# Fitting a minibinder to a basic, partly greasy surface

How does a small protein grip a surface where flexible lysines and arginines surround exposed tyrosines, leucines and a valine? Charged groups need water or a partner, while hydrocarbon favors burial. That was the problem posed by this site on a GIY-YIG domain-containing protein from a Gammaproteobacteria bacterium.

The target sequence was: MSDKTELTQHHVYVIELDKEVLRFDDFMLANPAYKQGMPCFFVGETRHSPKKRFNYHLVGYKSHEYIRRYARRLAPEYYASLNPVNADQAKEVENHLAAKLRTMGYAVWQHTDVLNARRLKKSQAHLQHGHMYYHFVSA

The 64-residue starting binder was: MSLLEELYSIESREGFVELLRRASDEELRRLYREIKESEDPEVSEEAKRAFRARIREELERRAQ

Predicted complex (target, then binder):
């Protein structure tokens, strides 16, 4: 059995977000199954402790605007029993946790949503500067 | 327990803000220096600058 994976520990974590975040279109696009009145969360994974990563978010270090501005608290009730995780599994555990919260009707924000939102905004800006607009075909 | 250790143990925004607001100007300046001089390998220089900027913001708020 390899002991090196035991030395590379990551943590998953959940941050409750202020419901003000529901006003943003890209946040709502990431959450089509959101049930009105339910909590909003950020879900991530980190090589740091959840508390240290939370503090990094609050001061804006490597932190998306929605987390930096709207993070309220760590919500360890959703993740404490899952930690620690191996680094090679951390993203999968994060995704499973986020999906579980979404099936409960909660809104969730993840790093992949940040990337998707940036790509969409970049694409829309390009189309608005061009001479022609293309129709999007939604799935 | 030091103010720095308290800072790194915070689990809520309300707790973070309250910690900074209850500290005296002298305590905040000492915290600023401790972060600047820290050799903690888990905290990058960029992270240290972000924390110091937040402390400076509180001191500037008080001066207005």
């Amino acid at each position: 059995m390899s002991d090196k994976t035991e030395l590379t520990q990551h943590h998953v974590y959940v941050i409750e977000l202020d419901k003000e975040v529901l006003r943003f279109d890209d946040f709502m696009l990431a959450n089509p199954a959101y049930k009105q009145g339910m909590p909003c969360f950020f879900v991530g994974e980190t090589r740091h402790s959840p508390k240290k990563r939370f503090n990094y978010h609050l001061v804006g270090y490597k932190s998306h605007e929605y987390i930096r501005r709207y993070a309220r608290r760590l919500a360890p009730e959703y993740y404490a029993s899952l930690n620690p995780v191996n680094a090679d599994q951390a993203k999968e555990v994060e995704n499973h946790l986020a999906a579980k919260l979404r099936t409960m009707g909660y809104a969730v924000w993840q790093h992949t949503d940040v990337l998707n939102a940036r790509r969409l905004k970049k694409s829309q800006a390009h189309l608005q500067h061009g001479h022609m607009y293309y129709h999007f075909v939604s799935a | 327990m030091s103010l720095l250790e308290e800072l790194y143990s915070i689990e809520s925004r309300e707790g973070f803000v309250e910690l900074l607001r209850r500290a005296s100007d002298e305590e905040l300046r000492r915290l600023y220096r401790e972060i600047k001089e820290s050799e903690d390998p888990e905290v990058s220089e960029e992270a240290k600058r972000a924390f110091r900027a937040r402390i400076r913001e509180e001191l500037e708020r008080r001066a207005q």

None of these binders was made or tested, and all structures and binding effects were predicted. Each mutant carried swaps in the binder and was compared with the running best.

## Helix 2 and the residues leading into it

We began with R13->H + E46->M. Binder R13, in helix 2, lay against target L58 and R72 and hydrogen-bonded to the backbone of R68, R69, A71 and R72. Binder E46, in helix 4, touched target Y61. This was a far poorer predicted binder, with no reliable placement. Losing arginine's bonds was a plausible cause, though neither swap was isolated.

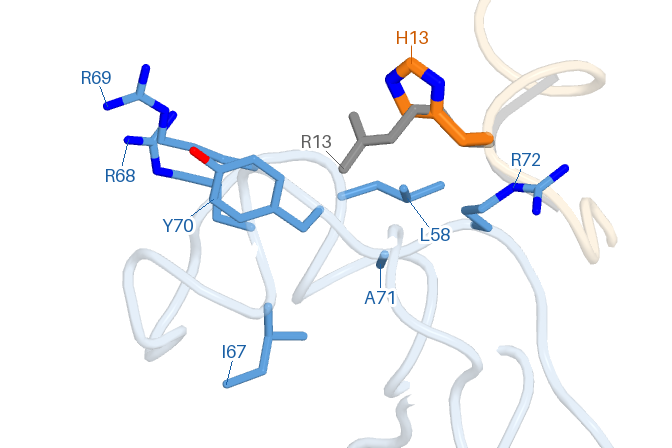
R13->H near target L58 and I67 through R72, with the old side chain gray, the new one orange and the target blue. Here and below, any dashes link polar atoms that lie close in one sampled model; the discussion ignores those that don't recur across predictions.

S9->A changed a helix 1 serine that only grazed target K51. Predicted binding stayed about the same. Alanine grazed it too, suggesting a peripheral position, and serine was kept.

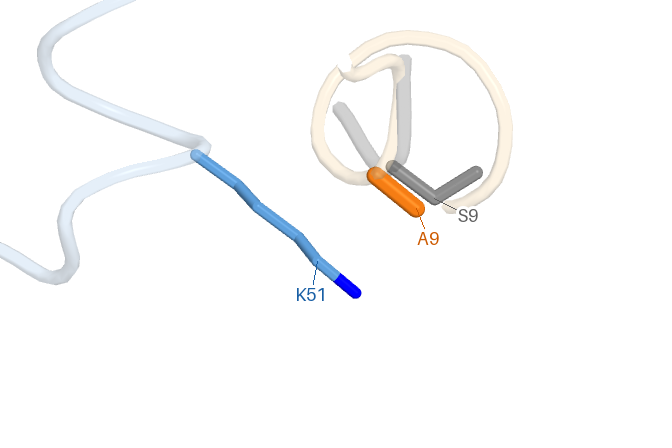
S9->A beside target K51.

E11->W replaced a loop glutamate that touched target K51 and L74, salt-bridging the lysine. The mutant was a poorer predicted binder. Tryptophan kept a backbone bond to target L74 and added contact with R73, which apparently did not repay the lost charge pair.

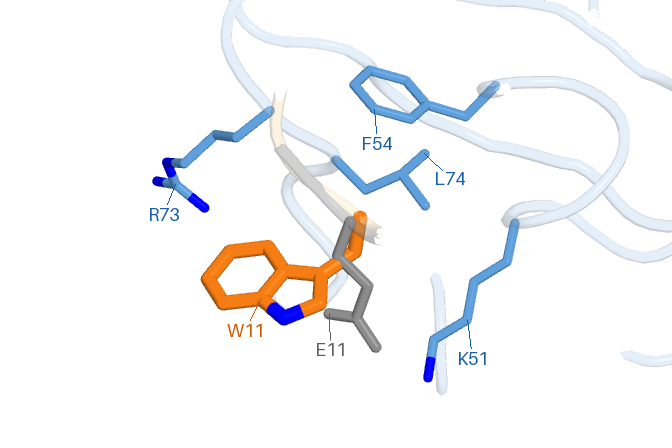
E11->W among target K51, F54, R73 and L74.

Next door, S12->W enlarged a residue resting on target R73. It gave a poorer predicted binder. Tryptophan met the same arginine, so the contacts left the loss unexplained.

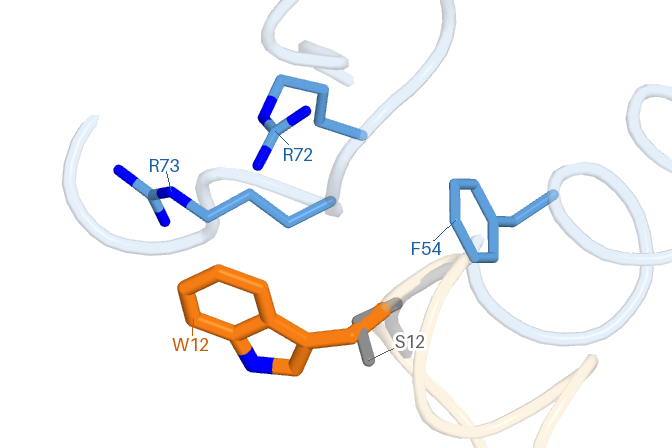
S12->W near target F54, R72 and R73.

R13->K + F16->Y altered the backbone-binding arginine and a helix 2 phenylalanine covering target L58 and V59. The result was a poorer predicted binder. Tyrosine kept both contacts, but lysine lost the bonds to target R68 and A71. Its single amine probably could not replace arginine's spread of donors, though the tyrosine may also have cost something.

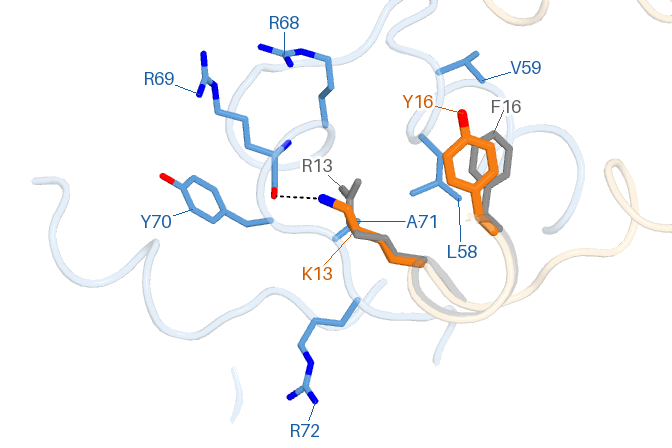
R13->K + F16->Y by target L58, V59 and R68 through R72.

## Around target V59 and its neighboring tyrosines

A47->M lengthened a helix 4 alanine nestled against target Y56 and Y61. This made a poorer predicted binder. Methionine touched both rings, but hydrogen bonds from binder E42 and S44 to those residues vanished, suggesting that its bulk displaced the adjoining loop.

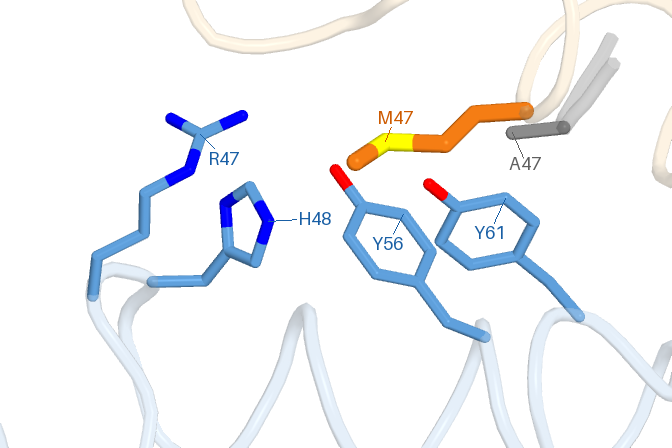
A47->M with target R47, H48, Y56 and Y61.

F16->L removed the ring lying over target L58 and V59. The mutant was a comparable predicted binder and was not kept. Leucine reached only L58, and binder L7 lost its bond to target N55, so a smaller hydrophobe seemed adequate despite the thinner contact.

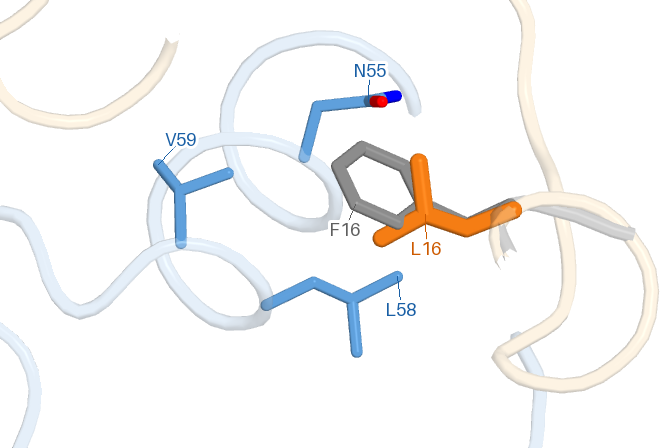
F16->L near target N55, L58 and V59.

Then came E42->D + A50->L. The loop glutamate had a salt bridge to target K52 and a backbone bond to Y56, while the helix 4 alanine touched target V59. The pair made a better predicted binder and became the running best. Leucine spanned target V59 and Y61, and aspartate kept the backbone bond without the salt bridge. Broader hydrophobic cover may have helped, but the credit could not be divided.

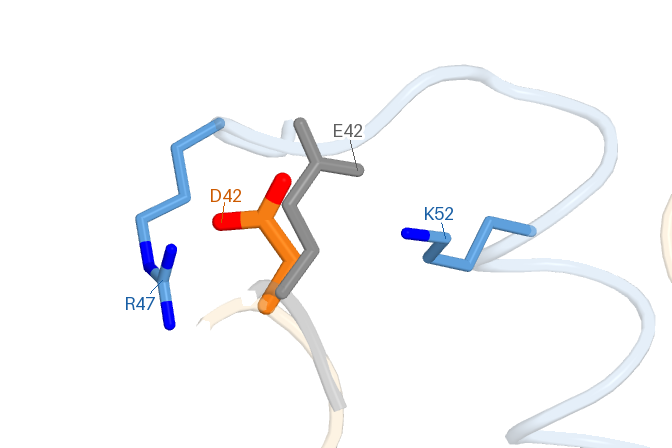
E42->D beside target R47 and K52.

Y8->D + L50->W changed that new leucine, on target V59 and Y61, and a helix 1 tyrosine brushing target K51, K52 and N55. A far poorer predicted binder resulted, with no trustworthy complex. An oversized tryptophan or a badly placed charge could have been responsible.

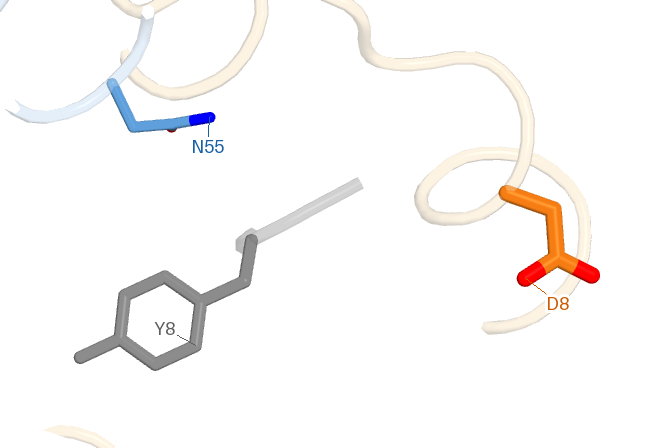
Y8->D near target N55, with the mutant overlaid on the earlier design's pose.

In L7->V + R13->N, the leucine's backbone had bonded to target N55, and the arginine had bonded to target R68, A71 and R72. This was a much poorer predicted binder that could not be placed confidently. Asparagine was probably too short for arginine's role, although valine might also have disturbed helix 1.

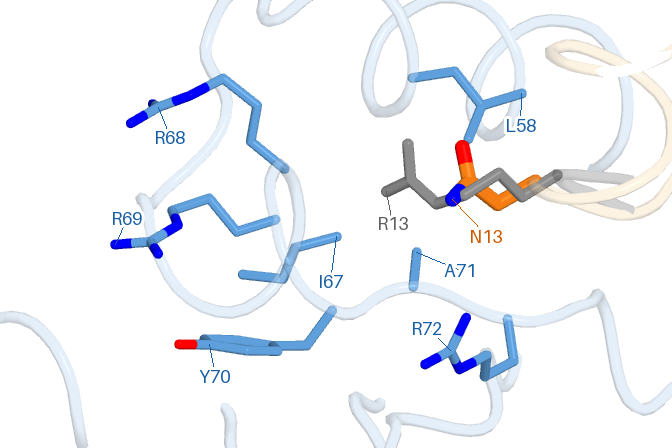
R13->N by target L58 and I67 through R72.

F51->I replaced a helix 4 ring contacting target N55, Y56 and V59. As a predicted binder it was neither better nor poorer, and the running best stood. Isoleucine touched only V59, while binder Y8 settled against target N55, perhaps compensating.

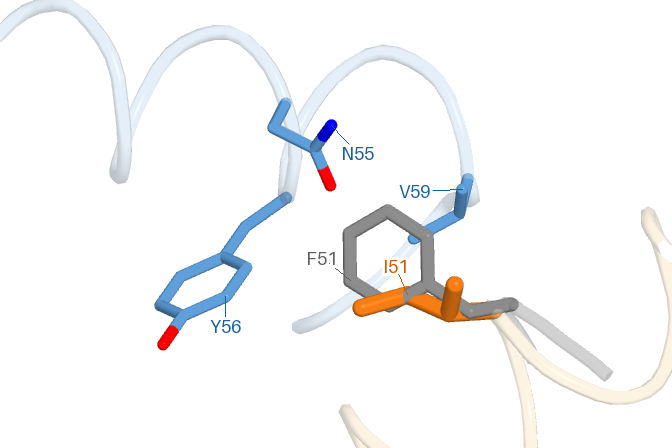
F51->I with target N55, Y56 and V59.

F16->W + L50->I changed two residues flanking target V59, which also touched target L58 and Y61, respectively. The mutant proved a far poorer predicted binder. Those contacts survived and tryptophan bonded to target N55, but binder I10 lost its own bond there and binder A47 left target Y56. The new shapes may have shifted the fit.

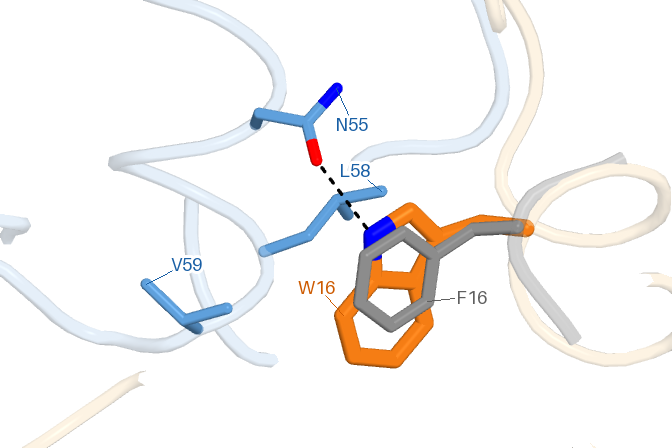
F16->W near target N55, L58 and V59.

R13->H + E46->K revisited the arginine on the target backbone and the glutamate on target Y61. It yielded a far poorer predicted binder. Lysine still touched Y61, and histidine kept the main-chain bond to target R72 but lost those to R68 and A71. That again implicated the arginine, though added positive charge near a basic surface could also have hurt.

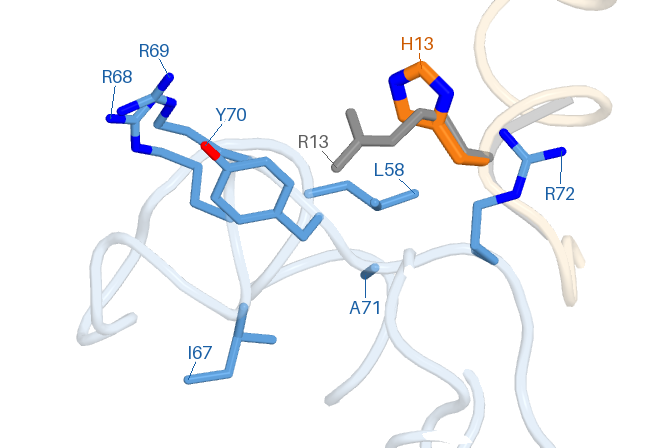
R13->H beside target L58 and I67 through R72.

E46->Y + R54->I replaced the same glutamate and a helix 4 arginine bonded to the backbone of target L58. Together they gave a poorer predicted binder. Tyrosine lay on target Y61 and isoleucine on V59, so trading a hydrogen bond for packing may have been unfavorable.

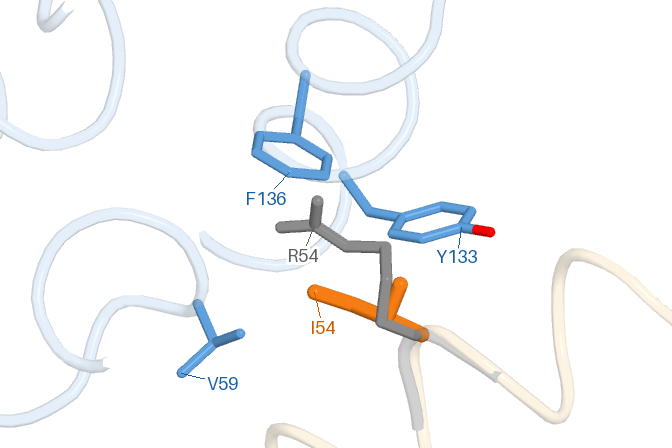
R54->I near target V59, Y133 and F136, with the old binder overlaid on the new pose.

## The loops and the surface around target N55

I10->L + D42->G changed loop residues whose backbones bonded to target N55 and Y56, respectively. Predicted binding hardly moved, and neither swap was kept. Both bonds persisted, as might be expected of main-chain contacts, and glycine added one to target K52.

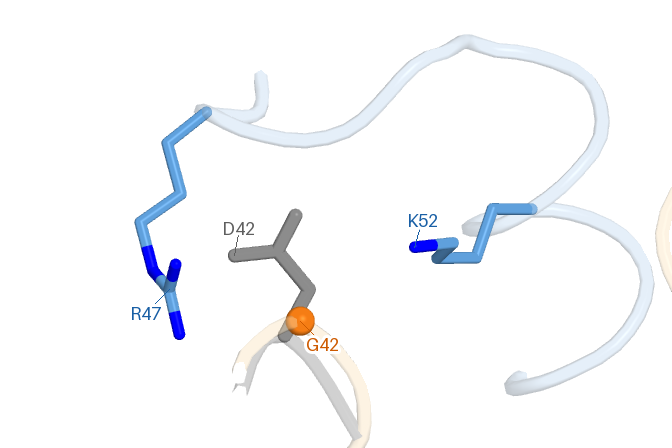
D42->G beside target R47 and K52.

S44->P replaced a loop serine that touched and hydrogen-bonded to target Y61. A better predicted binder emerged and became the running best. Proline gave up that bond but lay against target Y56 and Y61, while binder D42 gained a bond to target H48 and binder R13 regained one to target R69. The ring probably stiffened the loop while offering the tyrosines a nonpolar face.

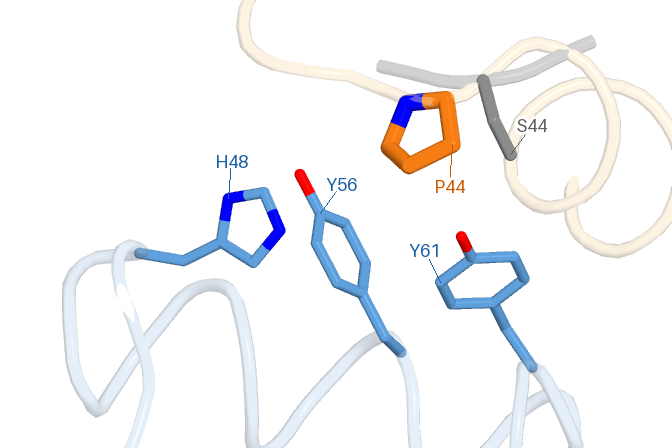
S44->P among target H48, Y56 and Y61.

L7->I + F51->Y altered the leucine bonded to target N55 and the ring on target N55, Y56 and V59. This mutant was a poorer predicted binder. Tyrosine added a bond to N55, but binder I10 and D42 lost theirs to target N55 and H48. Accommodating either swap may have strained the loops.

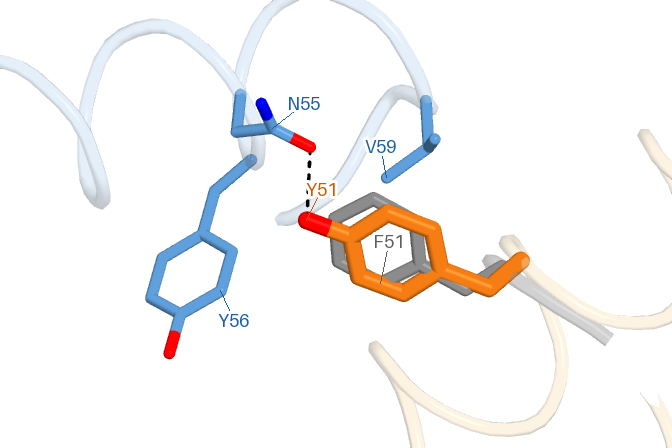
F51->Y with target N55, Y56 and V59.

S9->L + P44->E changed the serine skimming target K51 and N55 and the proline on target Y56 and Y61. The outcome was a poorer predicted binder. Leucine stayed peripheral, while glutamate salt-bridged target R47 but left Y56. A charge pair seemed a poor substitute for proline's shape.

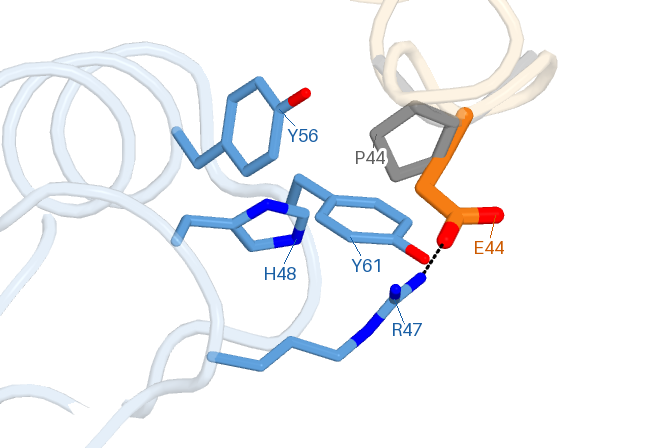
P44->E near target R47, H48, Y56 and Y61.

Y8->F + F51->I removed the hydroxyl from a tyrosine now touching target K52, along with the ring on target N55, Y56 and V59. This was a better predicted binder, and both swaps were kept. Binder F8 covered target K52, N55 and Y56, I51 held target V59, and D42 made further contacts with target H48, S49 and K52. Since F51->I alone had been neutral on an earlier design, the gain plausibly came from F8 or from the two fitting together.

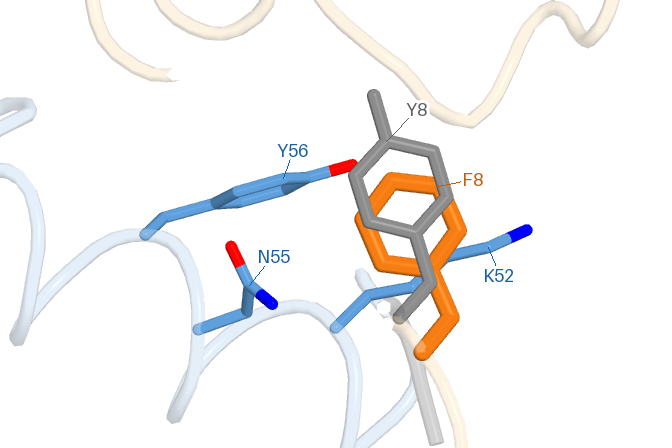
Y8->F beside target K52, N55 and Y56.

## The whole interface

The overall best carried Y8->F + E42->D + S44->P + A50->L + F51->I. It was a far better predicted binder than the start, with a confidently modelled interface.

Its sequence was: MSLLEELFSIESREGFVELLRRASDEELRRLYREIKESEDPDVPEEAKRLIRARIREELERRAQ

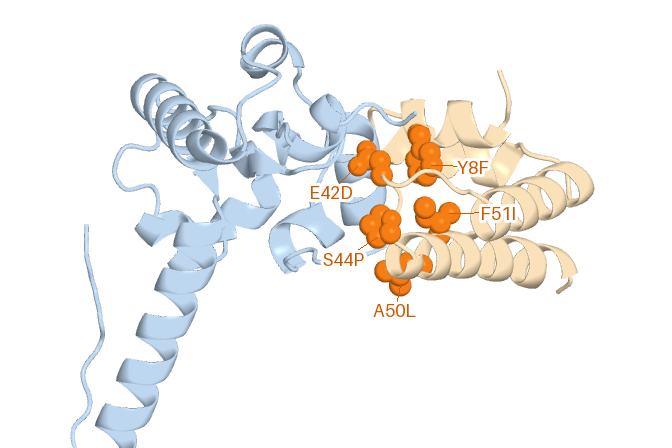
The final complex, with the target pale blue, the binder pale orange and side chains differing from the start as orange spheres.

What did this target want? At the polar edge, the predictions favored arginine at binder position 13, reaching the target backbone at R68, R69 and A71, and glutamate at 11, paired with target K51. In the final model, binder D40 and D42 both met target K52, although the acid at 42 appeared negotiable.

Over the nonpolar patch, they favored moderately sized hydrophobes: phenylalanine or leucine at binder position 16, leucine at 50, and phenylalanine at 8 with isoleucine at 51. Proline at 44 and a small alanine at 47 suited the target's Y56 and Y61.

The predictions argued against replacing binder R13, enlarging A47, or putting tryptophan at 11 or 12, and paired swaps cast doubt on tryptophan at 16 or 50. An extra hydrogen bond or salt bridge was no assurance of progress when neighboring contacts were lost with it.